# An antibody Fv at an arginine-bearing loop of a DUF3509 protein

A loop arginine, held between the antibody's heavy and light chains, was the most distinctive residue of this site. It belonged to the target, a DUF3509 domain-containing protein from Gammaproteobacteria. Every structure described here, and every gain or loss, was a computational estimate rather than a measurement.

Target sequence: MENGHRQLVEKLFAPLRATFSRPRPDGSVVLSLIDEADTTAYSRVLQKLQINDSNAFNQSLEDIRLELAVRAGNIPAEMRKVLKEQDSIISYHHA

Starting Fv: VH: QVQLVQSGAEVKKPGASVKVSCKGSGYTFTSYSIHWVRQAPGQRLEWIGEIYPGKGTTYYNQKFKGRVTLTVDISASTAYMELSSLRSEDTAVYYCAREYRDDDYLDALDVWGQGTLVTVSS VL: DVVMTQSPLSLPVTPGEPASISCRSSQSLVLVPGISQLNWYLQKPGQSPQLLIYGASNRASGVPDRFSGSGSGTDFTLKISRVEAEDVGVYYCMQTLQNPLTFGQGTKVEIK

This is the structural model for those sequences.
């Protein structure tokens, strides 16, 4: 289940490593991106549908990529404005 | 008081099956998962699997998949572990344990049964 | 599978003296920032395991404050500040991050 998912995540977010937690009672898992110092750079709960559906999984990864870019200051002000106007949901899992 | 009470010791021949029961009391049975763990003589603890009584969802250690079945009887607040095609290396004490998990992502096997010795011998 | 490695495997101690047990995992056990999925158990002679520490550093209900856990990521330590006779038994670390749940080899603590 997770080998293809983990490989995709690690390719997209290199050089971060990825772990998927064991499932919770509702089938959700925690995805953690880990840097070379073994520090968690990012984590997010993925729901059962987001794990089991390719389109939902790919969308979740894109949402994570955008969130990481925002945290790093790499999102231009114009793009932040567009995201707000499109009713985009910014992830709430902040440090 | 939260308590897990297991069925008594079993002696089986190779190729047979065994079904161990684990009755919970003092808590809401359907709100906590039940894990099964075994310990062969002189060996480390080995996880067998987990069942969520409320939904019946199970997760198995792949080492035992195909030979182990976890079930529950909610009305009796009892979990069961059935292990088939027994071998001598299945001789062990089998434990059930309740998992507590809070909203802060902390979890633990906080309550354990007393253990059930299963002996497999010719 | 996540491999859990304990040291030492045997730890004779004098009553009243401290004891320290190390546990290392083959991969990081961090679930979210600040939380490592690592538990400690004590199995007294003839008894089932009992929970001592969860989340690497949190004492379970009823566990004396002479027990403390520390560490994060891959390296964890259980300390007993002053060993008492009732502390003898085998101590196990266990990870709960990924299935299958896996235990260390155990550290047998005994009074010499």

Binder residues carry H: or L: for the heavy or light chain, and target residues have no prefix. Numbering is sequential along each chain.

In the starting model, that arginine, R22, formed salt bridges with H:E50, H:E99 and H:D107. CDR-L3 packed against it through L:N99 and L:L101 and hydrogen-bonded to it through the backbones of L:T96 and L:L97. Nearby, H:Y59 and H:Y52 rested on P23 and P25, while L:L31 met the strand residues V30 and S32. Each variant was made from, and compared with, the best design so far, called the incumbent.

## 1. H:D104K + L:G34N

The variant H:D104K + L:G34N was expected to be a stronger binder than the start and became the incumbent. Neither position, in CDR-H3 and CDR-L1 respectively, held a consistent target contact before or after. L:L31, however, gained packing against S21 and a backbone hydrogen bond to T40. Replacing a flexible glycine may have steadied CDR-L1, although the two substitutions were not separated.

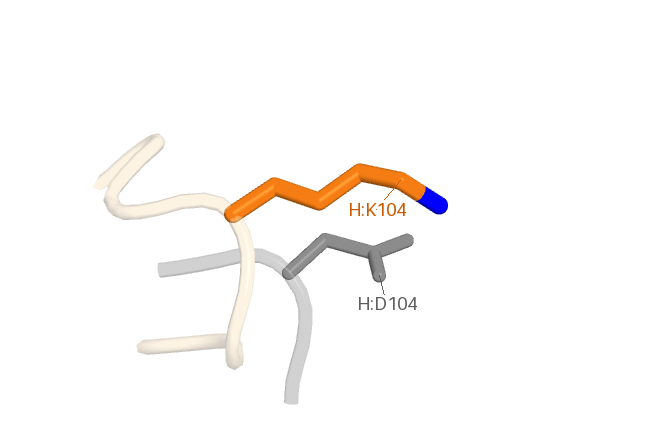
The H:D104K site, with no target residue near enough to draw; close-ups show old side chains in gray, new ones in orange and target residues in blue. Each close-up shows one of several predicted models, with close polar atoms joined by dashes; the text follows the consensus of the predictions, so the two can differ.

## 2. H:E99D + H:R101Q

Together, H:E99D + H:R101Q were predicted to be harmful. In CDR-H3, H:E99 had formed a salt bridge with R22, which the aspartate only grazed, plausibly because it was one methylene shorter. Glutamine removed the positive charge that H:R101 had placed near R22 and R24, but gave up its packing on R24 and its hydrogen bond to the P23 backbone. Backbone hydrogen bonds from L:T96 to R22 and L:L31 to T40 also disappeared.

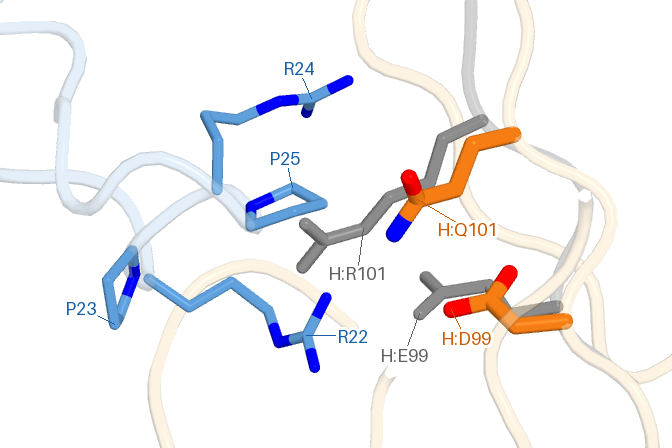
H:E99D and H:R101Q beside target R22, P23, R24 and P25.

## 3. H:T57S + H:R101L

With H:T57S + H:R101L, the Fv was far less likely to bind, by the model. Leucine merely brushed R24 and P25, and its nonpolar side chain could not replace the hydrogen bond from H:R101 to P23. In CDR-H2, serine lost threonine's faint contact with P25. L:Q98 also released the F20 backbone, though L:S28 gained a hydrogen bond to D38. Removing the like charge was evidently not enough.

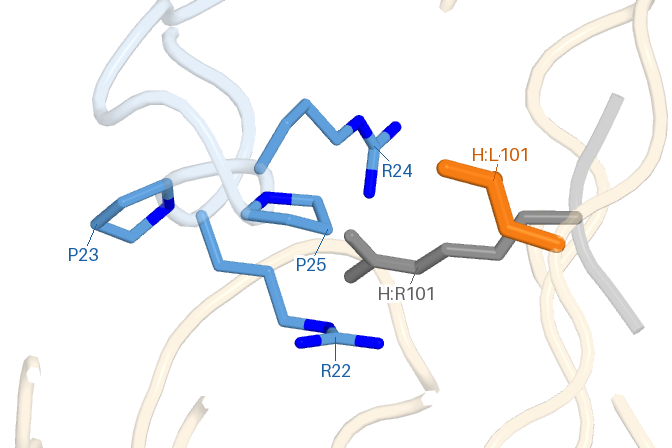
H:R101L with the target loop from R22 to P25.

## 4. H:R101H + L:P33K

The pair H:R101H + L:P33K was expected to help and was carried forward. Histidine kept none of the arginine's contacts in this model, while the CDR-L1 lysine lightly touched T40, where proline had made no lasting contact. New hydrogen bonds joined L:S28 to D38 and the L:N34 backbone to T40. A mostly neutral histidine may have eased repulsion, or losing the proline may have let CDR-L1 settle; neither could be credited alone.

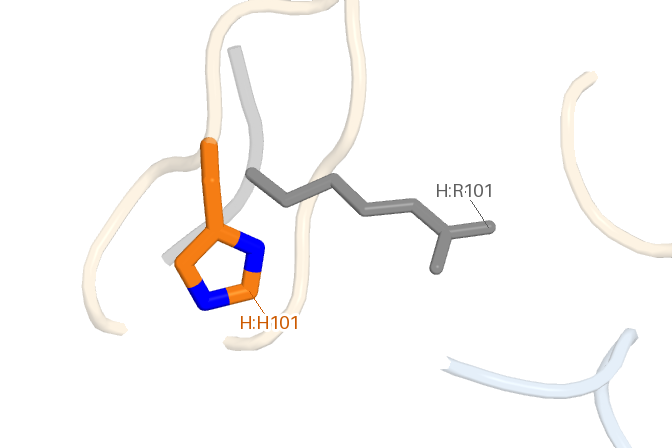
H:R101H, with the old binder laid onto the new pose and no target residue within drawing distance.

## 5. H:D107Q + L:N99E

H:D107Q + L:N99E was predicted to be very harmful. Both original residues had engaged R22, H:D107 through a salt bridge and L:N99 through packing. The variant could not be placed reliably on the target, so its contacts were unknown. In effect, a negative charge had moved from CDR-H3 to CDR-L3, which suggested that the placement of acids around R22 mattered beyond their net charge.

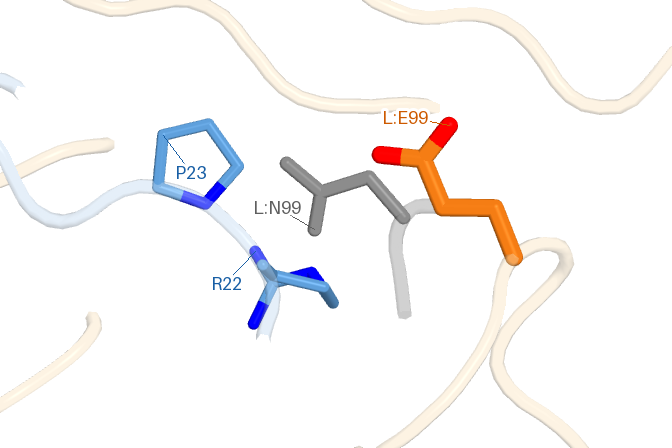
L:N99E shown with target R22 and P23.

## 6. H:Y105L + L:L97R

The Fv carrying H:Y105L + L:L97R was expected to be a much weaker binder. In the incumbent, H:Y105 lay against R24 and V30, and L:L97 packed against T19 while its backbone hydrogen-bonded to that of R22. No dependable pose emerged for the variant. Losing the broad aromatic face could have contributed, as could adding a positive charge beside an already basic loop.

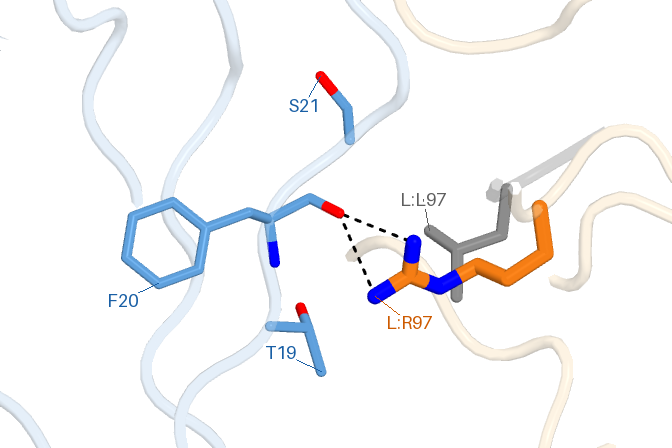
L:L97R alongside target T19, F20 and S21.

## 7. H:E99L + H:D107S

By the model, H:E99L + H:D107S left the Fv far less likely to bind. Each substitution removed a CDR-H3 carboxylate that had paired with R22, and the orientation of the complex became uncertain. Neither leucine nor serine could balance a guanidinium charge, so the simplest reading was that an enclosed arginine needed its acidic partners.

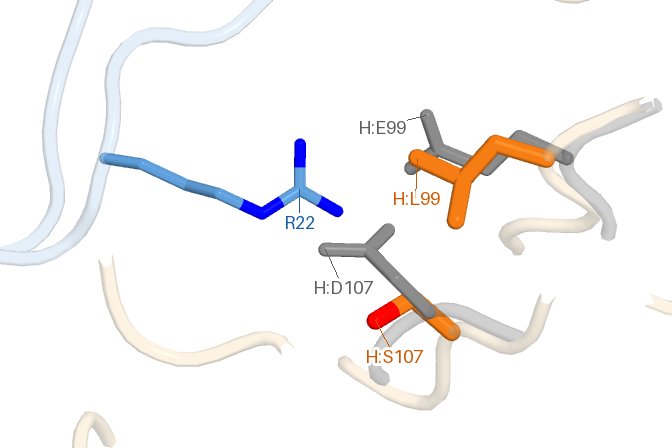
H:E99L and H:D107S around target R22, with the variant laid onto the earlier design's pose.

## 8. L:V32G + L:K33P

In CDR-L1, L:V32G + L:K33P was expected to hurt badly. Valine had skimmed V30, S32, T40 and S43; glycine instead made backbone hydrogen bonds to S32 and T40, while L:L31 lost its own to those residues. Proline dropped the lysine's light contact with T40, and L:V30 picked up T19 and I34. The loop seemed to have shifted along the target, perhaps because adjacent glycine and proline favored a different backbone shape.

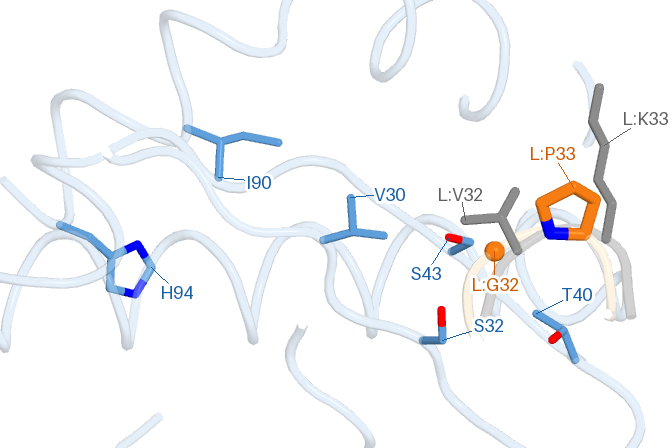
L:V32G and L:K33P with target residues including V30, S32, T40 and S43.

## 9. H:Y52V + L:V30A

H:Y52V + L:V30A was expected to give a weaker binder. The CDR-H2 tyrosine had covered R24 and P25, whereas valine packed only against P25. Alanine, like L:V30 before it, stayed at the fringe of I34, D38 and T40. Some packing appeared elsewhere, but hydrogen bonds from L:S28 to D38 and the L:N34 backbone to T40 were lost. Reduced aromatic cover and a looser CDR-L1 were both plausible costs.

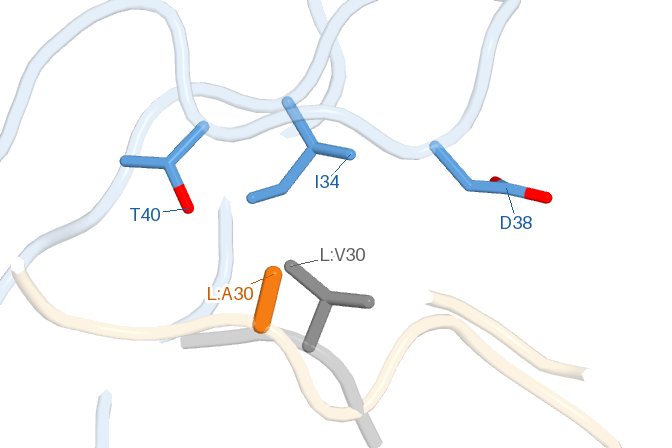
L:V30A near target I34, D38 and T40.

## 10. H:H35W + L:L101Q

The substitutions H:H35W + L:L101Q were predicted to be strongly harmful. The contacts did not explain this: tryptophan in CDR-H1 grazed R22 as histidine had, glutamine packed against R22 as leucine had, and L:L97 gained packing on S21. Extra bulk or altered polarity in the walls of the arginine pocket was a possible cause.

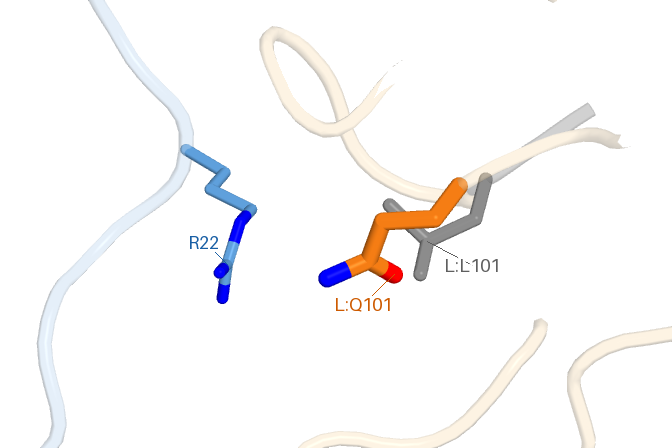
L:L101Q next to target R22.

## 11. H:Y105F + L:L31V

H:Y105F + L:L31V made the Fv less likely to bind, by the model. Phenylalanine preserved the tyrosine's packing on R24 and V30. Valine kept V30 and T40 but lost the leucine's packing on S21 and backbone hydrogen bond to S32. L:S28 also let go of D38, although L:V30 gained contacts. The losses pointed toward the shorter, beta-branched valine, without excluding a role for the missing hydroxyl.

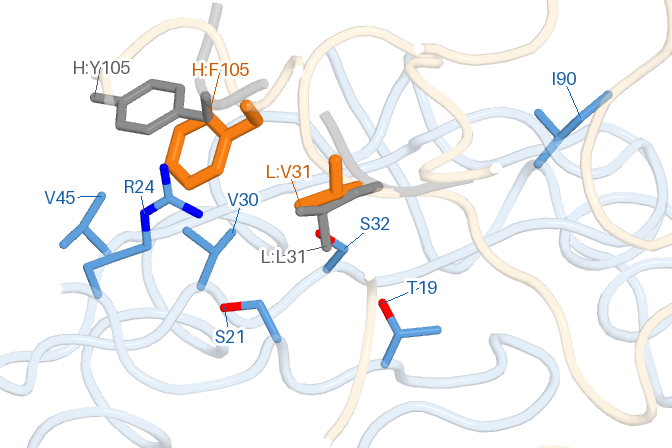
H:Y105F and L:L31V among target residues including S21, R24, V30 and S32.

## 12. L:V30N + L:T96E

The combination L:V30N + L:T96E was expected to hurt. Asparagine replaced valine's glancing contacts with a hydrogen bond to the D38 backbone, and glutamate added a salt bridge to R22 while keeping the backbone hydrogen bond there. CDR-H3 gained contacts with R24 and P25, but the L:N34 backbone lost T40. These mostly favorable-looking changes did not account for the outcome; another carboxylate may have crowded a pocket already rich in acids.

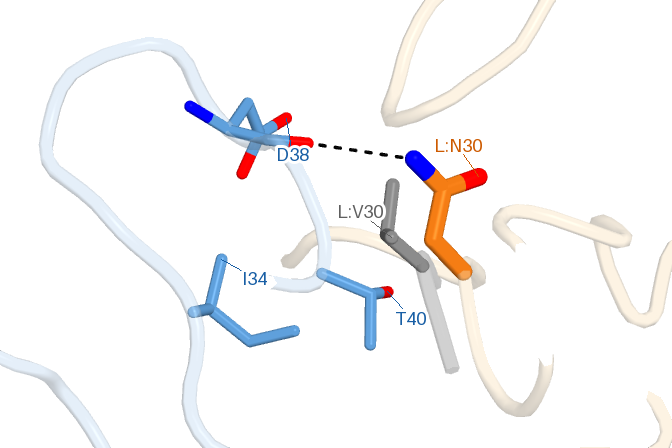
L:V30N with target I34, D38 and T40.

## 13. L:V30F + L:N34G

With L:V30F + L:N34G, the design was expected to be a far weaker binder. Phenylalanine packed against I34 and D38, which valine had only brushed, and H:H101 gained packing on R24 and P25. Glycine, however, lost the hydrogen bonding between L:N34 and T40, and L:S28 lost its bond to D38. Alongside variant 1, this suggested that the asparagine helped organize CDR-L1, though it was never changed alone.

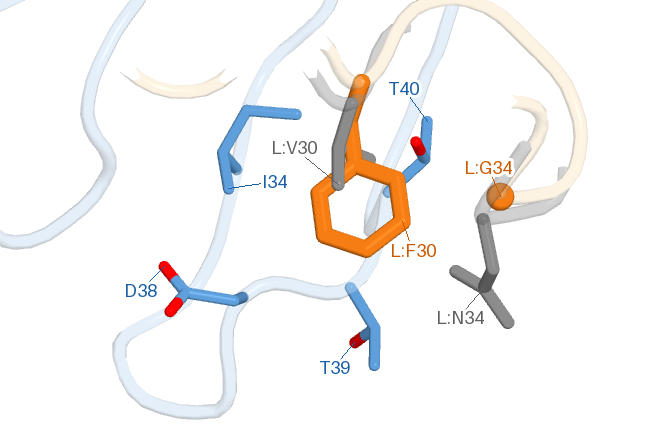
L:V30F and L:N34G beside target I34, D38, T39 and T40.

## 14. L:L31S + L:L97N

L:L31S + L:L97N was predicted to be severely harmful. The leucines had covered neighboring target surface, L:L31 at S21 and V30 and L:L97 at T19, and both had made backbone hydrogen bonds. The model found no trustworthy arrangement for the variant. Small polar side chains probably could not supply the nonpolar packing that seated these loops.

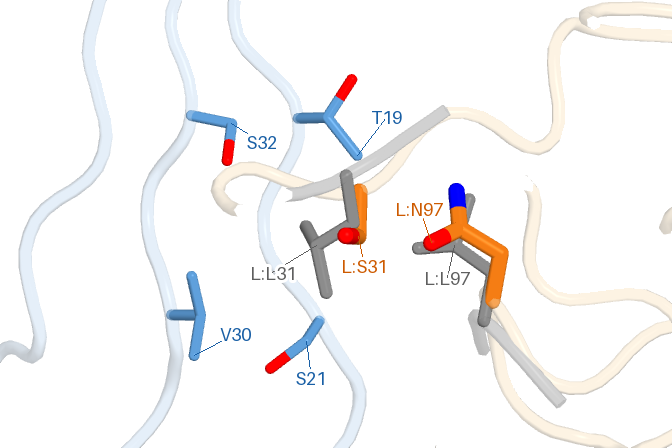
L:L31S and L:L97N with target T19, S21, V30 and S32, the variant superposed on the earlier design's pose.

## 15. H:K55M + H:K104D

The variant H:K55M + H:K104D was more likely to bind, by the model, and became the incumbent. In CDR-H2, methionine packed against P25 and D26, which lysine had scarcely reached. H:D104, restored to its starting identity, still made no stable contact. H:H101 now packed against R24 and P25, and the H:D102 backbone hydrogen-bonded to R24. Methionine may have suited the proline ring, and a more acidic CDR-H3 the basic loop. If so, the gain in variant 1 came despite its lysine.

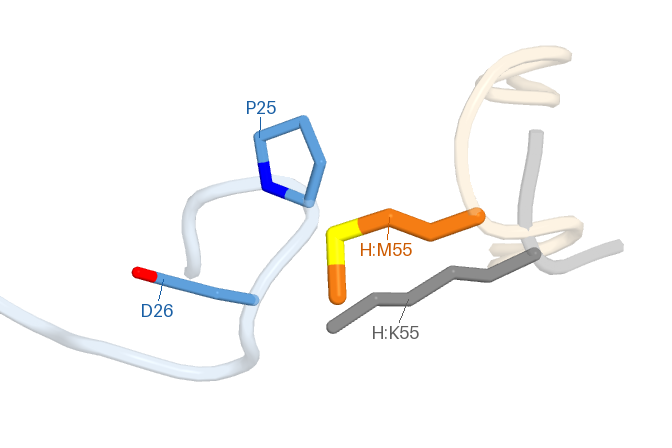
H:K55M beside target P25 and D26.

## 16. H:H101P + H:Y105L

Within CDR-H3, H:H101P + H:Y105L was expected to hurt. Histidine had hydrogen-bonded to R24 and packed against R24 and P25, while tyrosine had lain against R24 and V30. Neither replacement kept a regular contact. R24 also lost its hydrogen bond with H:D102 and its salt bridge with H:D107, and L:Q98 lost F20. Proline may have distorted the loop, and leucine probably lacked the ring's reach.

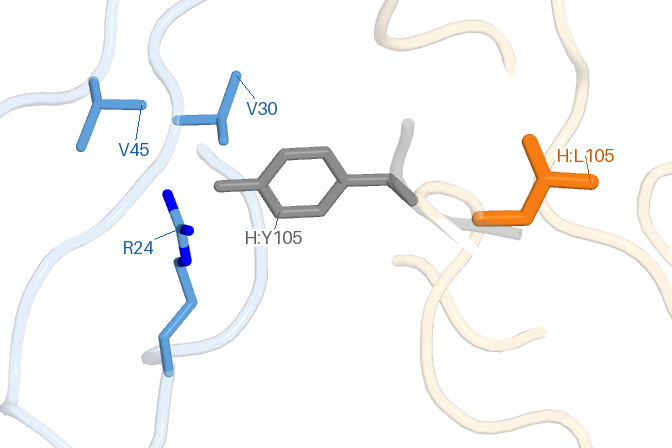
H:Y105L with target R24, V30 and V45.

## 17. H:D103M + L:T96D

H:D103M + L:T96D was expected to yield a much weaker binder. Methionine traded a faint contact with R24 for packing on Y92. L:D96 kept the backbone hydrogen bond to R22 and added a salt bridge, so the contacts alone did not explain the drop. As in variant 12, an extra acid may have cost more in desolvation and repulsion than it returned. Removing a negative charge near R24 could also have contributed.

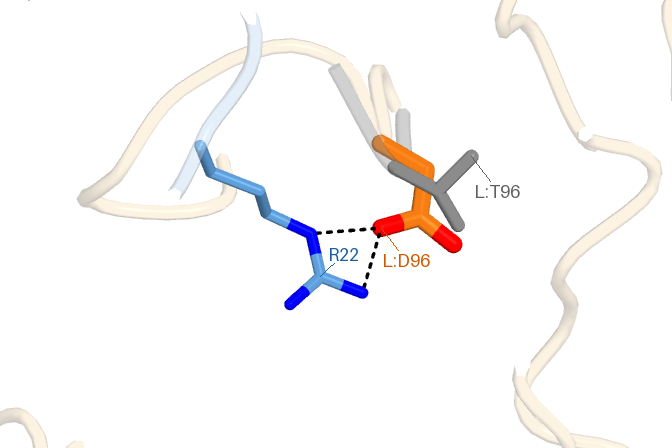
L:T96D beside target R22.

## The best design and what the target wanted

Variant 15 was the best overall and was expected to be a far stronger binder than the start. It carried H:K55M + H:R101H + L:P33K + L:G34N, and its interface was modelled with confidence.

Final Fv: VH: QVQLVQSGAEVKKPGASVKVSCKGSGYTFTSYSIHWVRQAPGQRLEWIGEIYPGMGTTYYNQKFKGRVTLTVDISASTAYMELSSLRSEDTAVYYCAREYHDDDYLDALDVWGQGTLVTVSS VL: DVVMTQSPLSLPVTPGEPASISCRSSQSLVLVKNISQLNWYLQKPGQSPQLLIYGASNRASGVPDRFSGSGSGTDFTLKISRVEAEDVGVYYCMQTLQNPLTFGQGTKVEIK

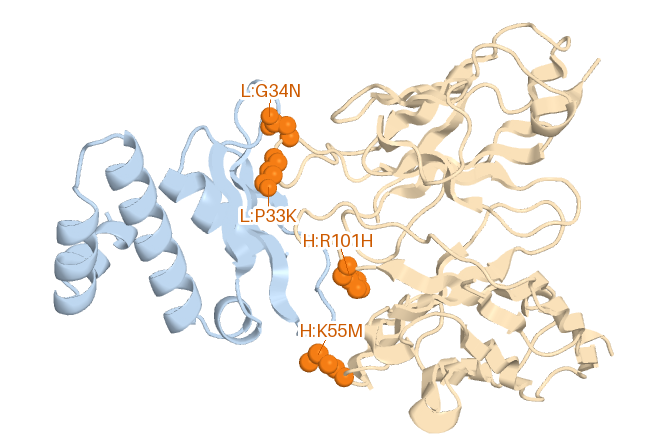
The whole final complex, with the target pale blue, the binder pale orange and side chains that differ from the start as orange spheres.

Because substitutions came in pairs, preferences at single positions remained inferences. Around R22, the predictions favored the carboxylates of H:E50, H:E99 and H:D107, with L:N99 and L:L101 as packing partners and a neutral L:T96 contributing its backbone. Along P23 to D26, they favored the rings of H:Y52, H:Y59, H:H101 and H:Y105, joined by the flexible, nonpolar H:M55. On the neighboring surface, they favored leucines at L:31 and L:97 over T19, S21 and V30, with polar L:S28 and L:N34 hydrogen-bonding to D38 and T40.

The predictions went against variants that shortened, removed or relocated the acids at R22, added another acid at L:96, or made the pocket walls bulkier and more polar. They also disfavored trimming the aromatic and leucine contacts, and placing glycine at L:32 or L:34. An added salt bridge or hydrogen bond was no guarantee of improvement: the favored designs kept the R22 pocket intact and extended their contacts on either side of it.